The target was a cystatin domain-containing protein from Vibrio caribbeanicus.

Target sequence: MKTSVIISIIASATLFGCSNAATSISNQKEQSYICQNKALAGGWSASDVTPEAKQAIALVIEKMGDDAELKRIDLVRIQIVSGMNYAVQFTLKNGEQWHAIVYRNLSNEYSIVEPAKLGILCQ

Starting binder sequence: SEEKIEKLDKKTVKFLMKFMDLNSIFKKLKKKGDKKGAKKVFKKIEKVYKKIIKVLDKLISISSGKARKKYKQQKKNLEAFFKAIQ

Backbone model:
Amino acid sequence: MKTSVIISIIASATLFGCSNAATSISNQKEQSYICQNKALAGGWSASDVTPEAKQAIALVIEKMGDDAELKRIDLVRIQIVSGMNYAVQFTLKNGEQWHAIVYRNLSNEYSIVEPAKLGILCQ
Amino acid sequence: SEEKIEKLDKKTVKFLMKFMDLNSIFKKLKKKGDKKGAKKVFKKIEKVYKKIIKVLDKLISISSGKARKKYKQQKKNLEAFFKAIQ
């Protein structure tokens, strides 16, 4: 029941190719799809910084370790799946910009889909 | 048209966020043993669930190809989830 949601949404779209240097080309195409402002079925759209987005980012920062301190949230993108995917960009107090993807399931449980990566999400 | 799909997608997001918030409250009330409160919240969950199904059915009816398949899958997953929490 709950497990089918996690698997079908994320892994198949981004990791279908391969785990080797799935390469900056593959990652660039995924980021491009996340950043497009098209109202397509299952597409990504802009979001305000909602409490839920803040909770998603807090989980990412927790996993980054004690040295990571949030300065500001730069960007939130959402995607309807069975629950909700959040693609987020944020800036730490040390000035580093990071991005990640978090899944919020229908039971309101948060899990990291793509761990924090240095750099911006959308050019 | 794309404009109509976009409006319905926005409705789906709005209702789905409410559905997930209510599910969180439902879980807390059940954990506390508040059966009366949980029953009241479940009725709210059911009402929002029906609204989401109605919007998804509309999206399915006006979409085609891969988009229609995605909306059908969203509907199936939501139905399975709702059956599981009853």

All structures and changes in binding described here were computational predictions, not laboratory measurements.

## Variant 1

The first variant replaced I to L at position 5 and S to G at position 24, both in binder helix 1. I5 had grazed target A39, and S24 had hydrogen-bonded to target N108. Predicted affinity was much higher, and this became the parent sequence. L5 settled against target L40, G24 only brushed target S107 and N108, and binder L16 and M20 gained contacts. Removing a side chain may have let the helix sit closer, although neither replacement was tested alone.

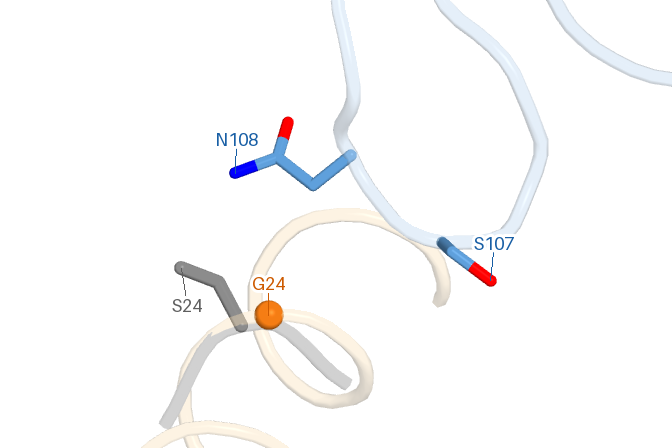
S to G at position 24 near target S107 and N108, with the old side chain gray, the new one orange and target residues blue. Each close-up shows one of several predicted models, with close polar atoms joined by dashes; some don't hold up in repeat predictions, and the text doesn't count them.

## Variant 2

Next came D to Y at position 9, which had contacted target A39 and L40 and hydrogen-bonded to the L40 backbone, and F to D at position 81, which had rested on target L106 from helix 3. The pair was predicted to impair binding and was dropped. Y9 lost the backbone bond but reached target S45 and I80, while D81 remained against L106. Placing a charge against leucine may have been costly.

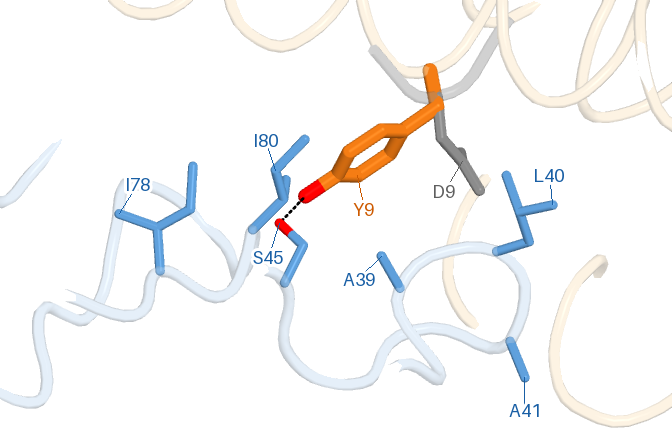
D to Y at position 9, with target A39, L40, S45 and I80.

## Variant 3

D to R at position 21 was combined with F to H at position 81. D21 had formed a salt bridge with target R104 but lay near the like-charged target E52; F81 had touched target L106. Binding was predicted to improve, and both replacements were carried forward. R21 made only marginal contacts, whereas H81 met target L106 and S107. Relief of repulsion from E52, or a polar ring suited to this partly polar loop, could have accounted for the gain.

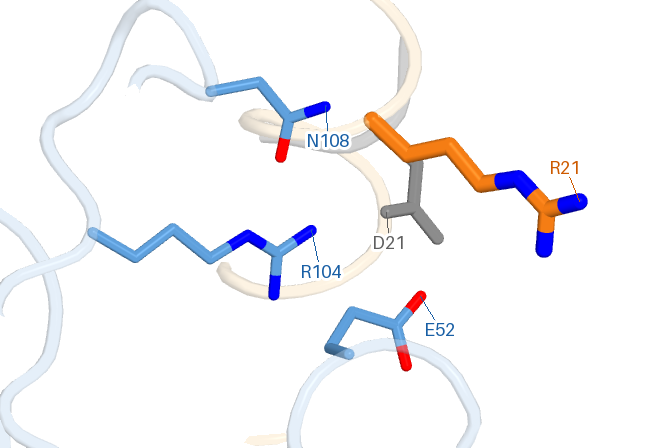
D to R at position 21, with target E52, R104 and N108.

## Variant 4

This variant carried L to H at position 16 and N to G at position 77, where the old residues had lain against target I80 and S82, respectively. Predicted affinity was lower, so the parent sequence was retained. H16 still touched I80, but G77 kept little contact. Histidine was probably a poorer partner for isoleucine, and glycine may also have loosened helix 3.

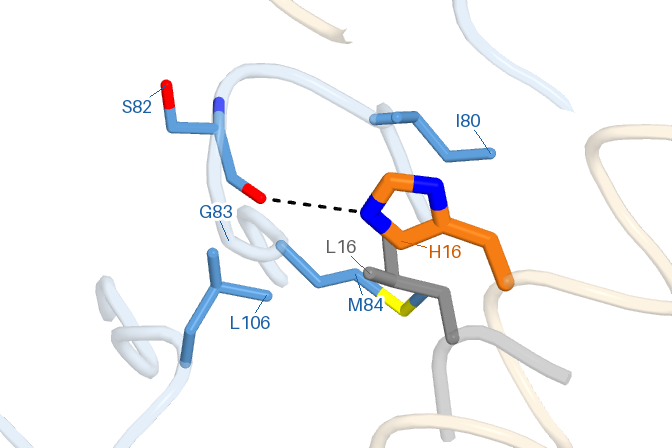
L to H at position 16, with target I80, G83, M84 and L106.

## Variant 5

D to H at position 9, beside target A39 and L40, accompanied L to F at position 16, beside target I80. The combination was predicted to be deleterious and was discarded. H9 left L40 and hydrogen-bonded to target S45, and F16 spanned target I80 and L106. Since F16 remained hydrophobic, its shape may have been at fault, though H9 could also have been responsible.

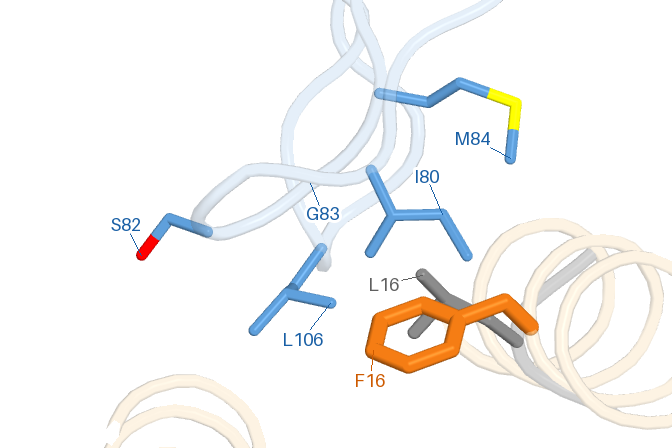
L to F at position 16, with target I80, G83, M84 and L106.

## Variant 6

The replacements were M to Y at position 17 and K to R at position 27. M17 had contacted target E52 and M84, and K27 had paired with target E109. Their predicted effect was neutral, and neither was kept. Y17 added a hydrogen bond to target Y86, while R27 preserved the salt bridge and bonded to the backbone of target S107. Small losses at binder D9 and M20 may have offset these additions.

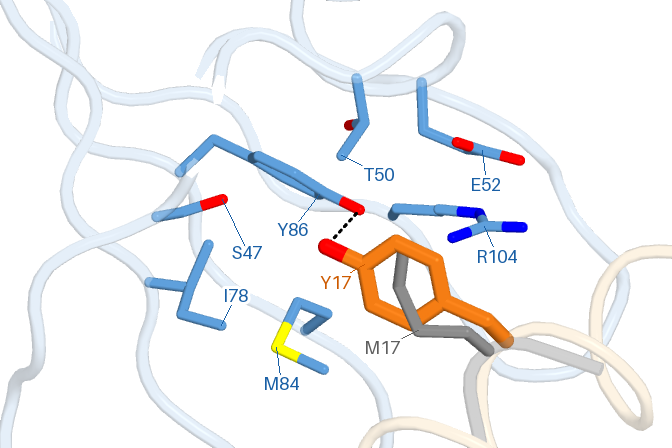
M to Y at position 17, with target E52, M84, Y86 and R104.

## Variant 7

Three replacements were made: T to H at position 12, M to D at position 17 and A to P at position 67. T12 had touched target I80, M17 had met target E52 and M84, and A67, in helix 3, had grazed target A41. The set was predicted to be beneficial and entered the parent sequence. H12 stayed on I80, and P67 fitted against target L40 and A41. Despite lying near E52, D17 formed a salt bridge and a backbone hydrogen bond with target R104. This pairing plausibly helped, but its contribution was not isolated.

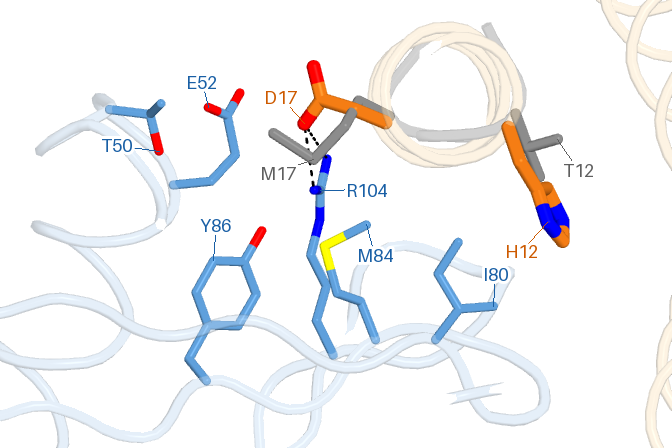
M to D at position 17 and T to H at position 12, with target E52, I80, M84 and R104.

## Variant 8

L to V at position 16 was paired with D to R at position 17, altering the residues that met target I80 and R104, respectively. Predicted affinity was far lower, and the variant was set aside. V16 still reached I80, but R17 lost the R104 pairing and hydrogen-bonded to target S47. Binder L5, V13 and M20 also lost contacts. Charge reversal beside R104 probably contributed, perhaps alongside valine's shorter, less helix-friendly side chain.

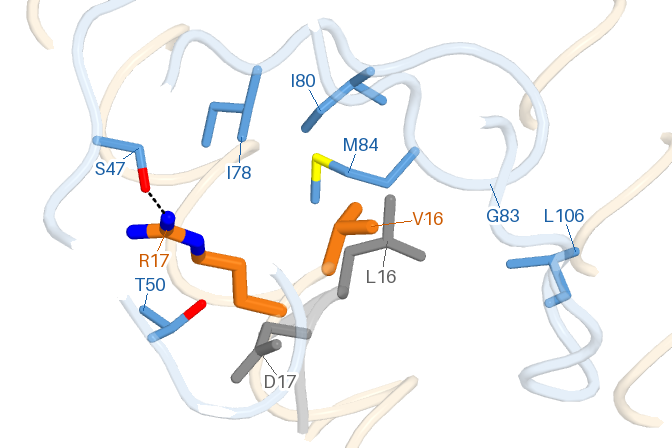
D to R at position 17 and L to V at position 16, with target S47, I80 and M84.

## Variant 9

This variant introduced N to S at position 23, S to K at position 61 and A to D at position 80. Of these binder residues, only N23 had touched the target steadily, at S107. Predicted affinity was essentially unchanged, and the parent sequence stood. S23 added a hydrogen bond to the backbone of target L106, apparently of little value; the other two stayed outside the interface.

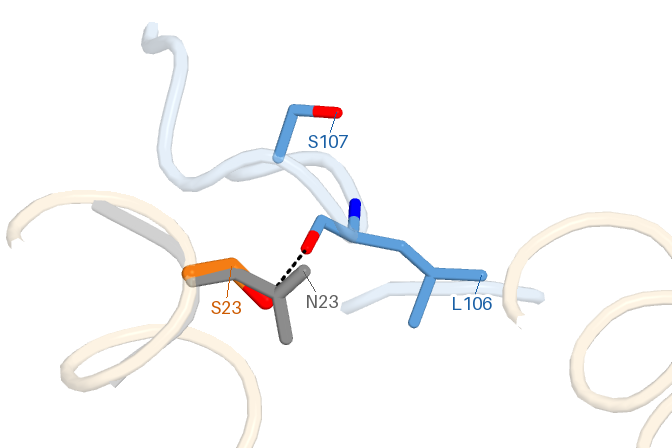
N to S at position 23, with target L106 and S107.

## Variant 10

K to Q at position 27 and N to K at position 77 changed the partners of target E109 and S82, respectively. The pair was predicted to be neutral and was not adopted. Q27 made no lasting contact, while K77 still lay against S82. The lost salt bridge therefore seemed dispensable, as exposed ion pairs often are.

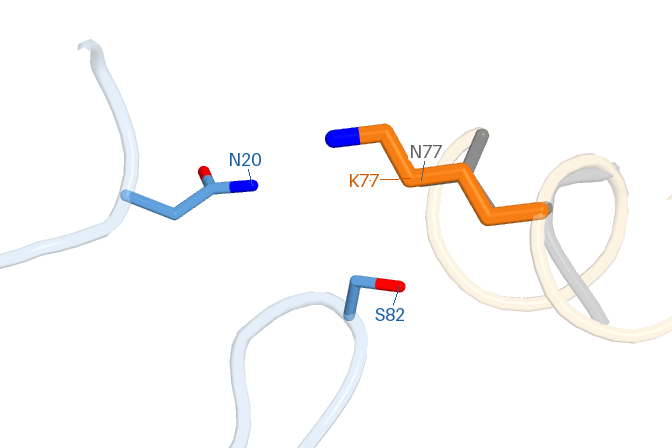
N to K at position 77, with target N20 and S82 and the old binder superimposed on the new pose.

## Variant 11

K to E at position 66, which had no stable target contact, was combined with N to H at position 77, next to target S82. Predicted binding hardly moved, leaving the parent sequence in place. E66 remained uninvolved and H77 maintained the S82 contact, suggesting room for different polar side chains there.

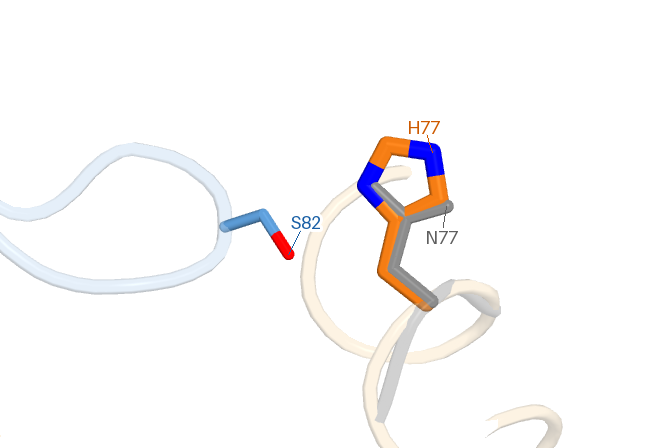
N to H at position 77, with target S82.

## Variant 12

L to Y at position 16 was made together with M to F at position 20. L16 had rested on target I80, and M20 had nestled among target G83, M84, R104, N105 and L106. The replacements were predicted to impair binding severely and were abandoned. No reliable binding arrangement emerged, so new contacts could not be assigned. Two rigid rings may have overfilled the space occupied by leucine and flexible methionine.

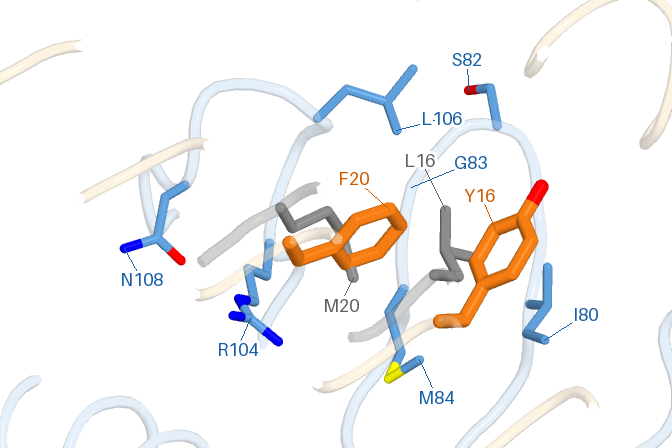
M to F at position 20 and L to Y at position 16, with target I80, M84, R104 and L106.

## Variant 13

The next pair was N to R at position 23 and Y to Q at position 71. N23 had touched target S107, and Y71 had leaned on target A41 and hydrogen-bonded to its backbone. Predicted affinity stayed about level, and neither was retained. R23 gained a hydrogen bond to S107, whereas Q71 almost lost A41. Either the effects cancelled or both were small.

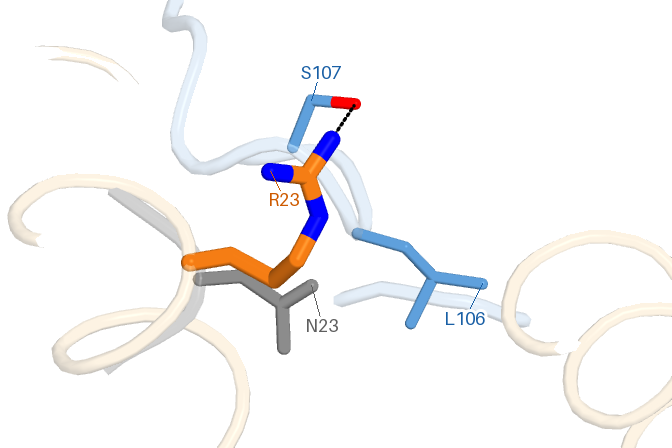
N to R at position 23, with target L106 and S107.

## Variant 14

This variant combined D to Q at position 17, G to M at position 24 and N to Q at position 77. D17 had paired with target R104, G24 had skimmed target S107 and N108, and N77 had met target S82. The set was predicted to be strongly deleterious and was dropped. Q17 contacted target M84 instead, M24 scarcely engaged N108, and Q77 hydrogen-bonded to S82. Binder K27 also lost its salt bridge. Loss of the charge at 17 and added bulk at 24 were the likeliest causes.

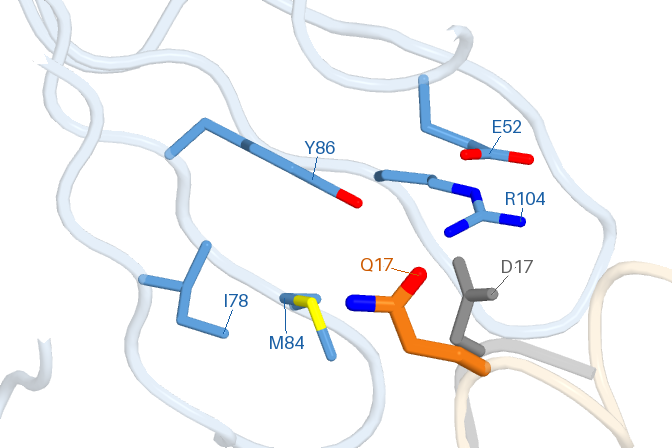
D to Q at position 17, with target E52, M84 and R104.

## Variant 15

D to Q at position 9 accompanied R to Q at position 21. D9 had touched target A39, and in this parent sequence R21 had formed a salt bridge with target E52 while lying near target R104. No appreciable change in affinity was predicted, so neither was carried forward. Q9 made only faint contacts, and Q21 hydrogen-bonded to E52. A neutral donor apparently sufficed between the two opposite target charges.

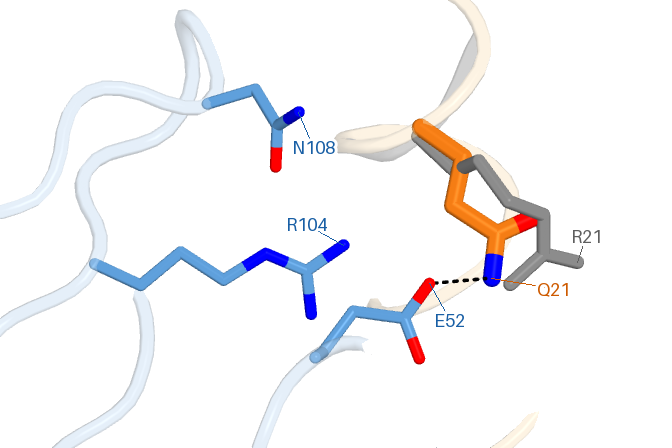
R to Q at position 21, with target E52, R104 and N108.

## Variant 16

R to M at position 21, the partner of target E52, was tested with G to N at position 24, which had lightly touched target S107 and N108. Predicted affinity was lower, and the parent sequence was kept. M21 no longer engaged E52, while N24 lay against N108. The loss of a polar partner for E52, crowding at 24, or both may have been responsible.

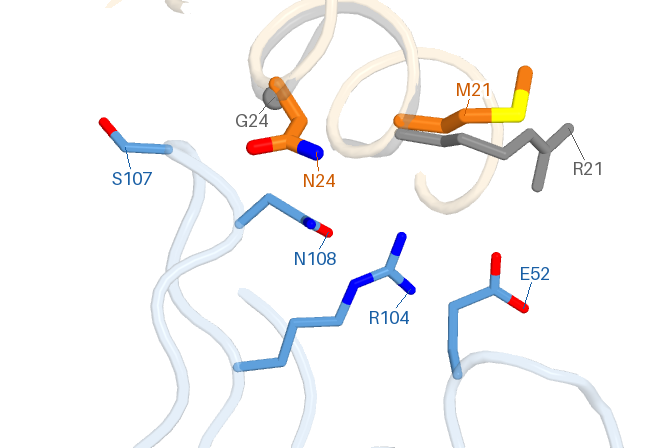
R to M at position 21 and G to N at position 24, with target E52, R104, S107 and N108.

## Variant 17

L to E at position 59, in helix 2, was combined with S to T at position 63, in the following loop. Neither old residue had contacted the target consistently. Binding was predicted to improve, and the variant became the parent sequence. E59 stayed clear of the target and T63 only brushed target L40, but binder L5, E6 and Y71 gained contacts with target A39. The replacements' own contacts did not explain the gain, which may have been indirect.

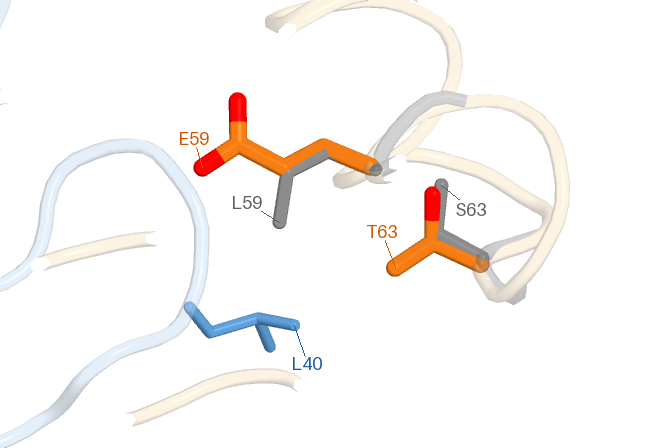
S to T at position 63 and L to E at position 59, with target L40.

## Variant 18

This variant carried D to L at position 9, F to Y at position 19 and N to H at position 77. The old residues had contacted target A39, L106 and S82, respectively, N77 also through a hydrogen bond. The predicted effect was neutral, and none was adopted. Each new residue preserved those contacts, which probably explained the tolerance.

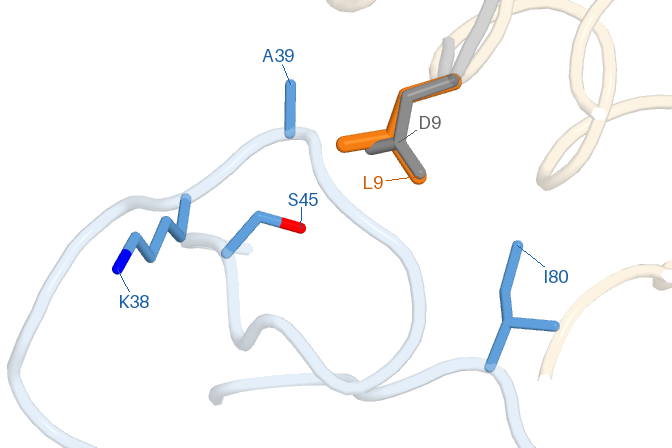
D to L at position 9, with target A39, S45 and I80.

## The final design and the target's preferences

The best design was variant 17, which also carried the replacements of variants 1, 3 and 7. Its predicted affinity was much higher than that of the starting binder, and its interface was modelled with confidence.

Final binder sequence: SEEKLEKLDKKHVKFLDKFMRLNGIFKKLKKKGDKKGAKKVFKKIEKVYKKIIKVLDKEISITSGKPRKKYKQQKKNLEAHFKAIQ

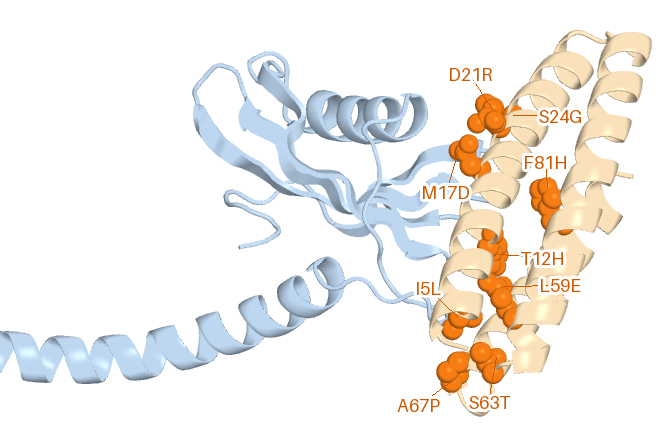
The final complex, with the target pale blue, the binder pale orange and side chains that differ from the start shown as orange spheres.

The predictions favored a hydrophobic center on binder helix 1, with V13 and L16 on the target strand bearing I78 and I80, F19 on target L106, and M20 between target M84 and L106. Every variant that altered L16 had lower predicted affinity, although each carried another replacement. Beside this center, the predictions favored aspartate at 17 for target R104, a hydrogen-bond donor such as arginine or glutamine at 21 for target E52, and glycine at 24.

At the edges, binder L5, P67 and Y71 met the target loop from A39 to A41, and H81 met target L106 and S107. Binder positions 23, 27 and 77 tolerated other polar residues, and extra peripheral hydrogen bonds did not reliably raise predicted affinity. The combinations disfavored by the predictions contained rings at 9, 16 or 20, valine at 16, arginine or glutamine at 17, methionine at 21, larger residues at 24, glycine at 77 or aspartate at 81.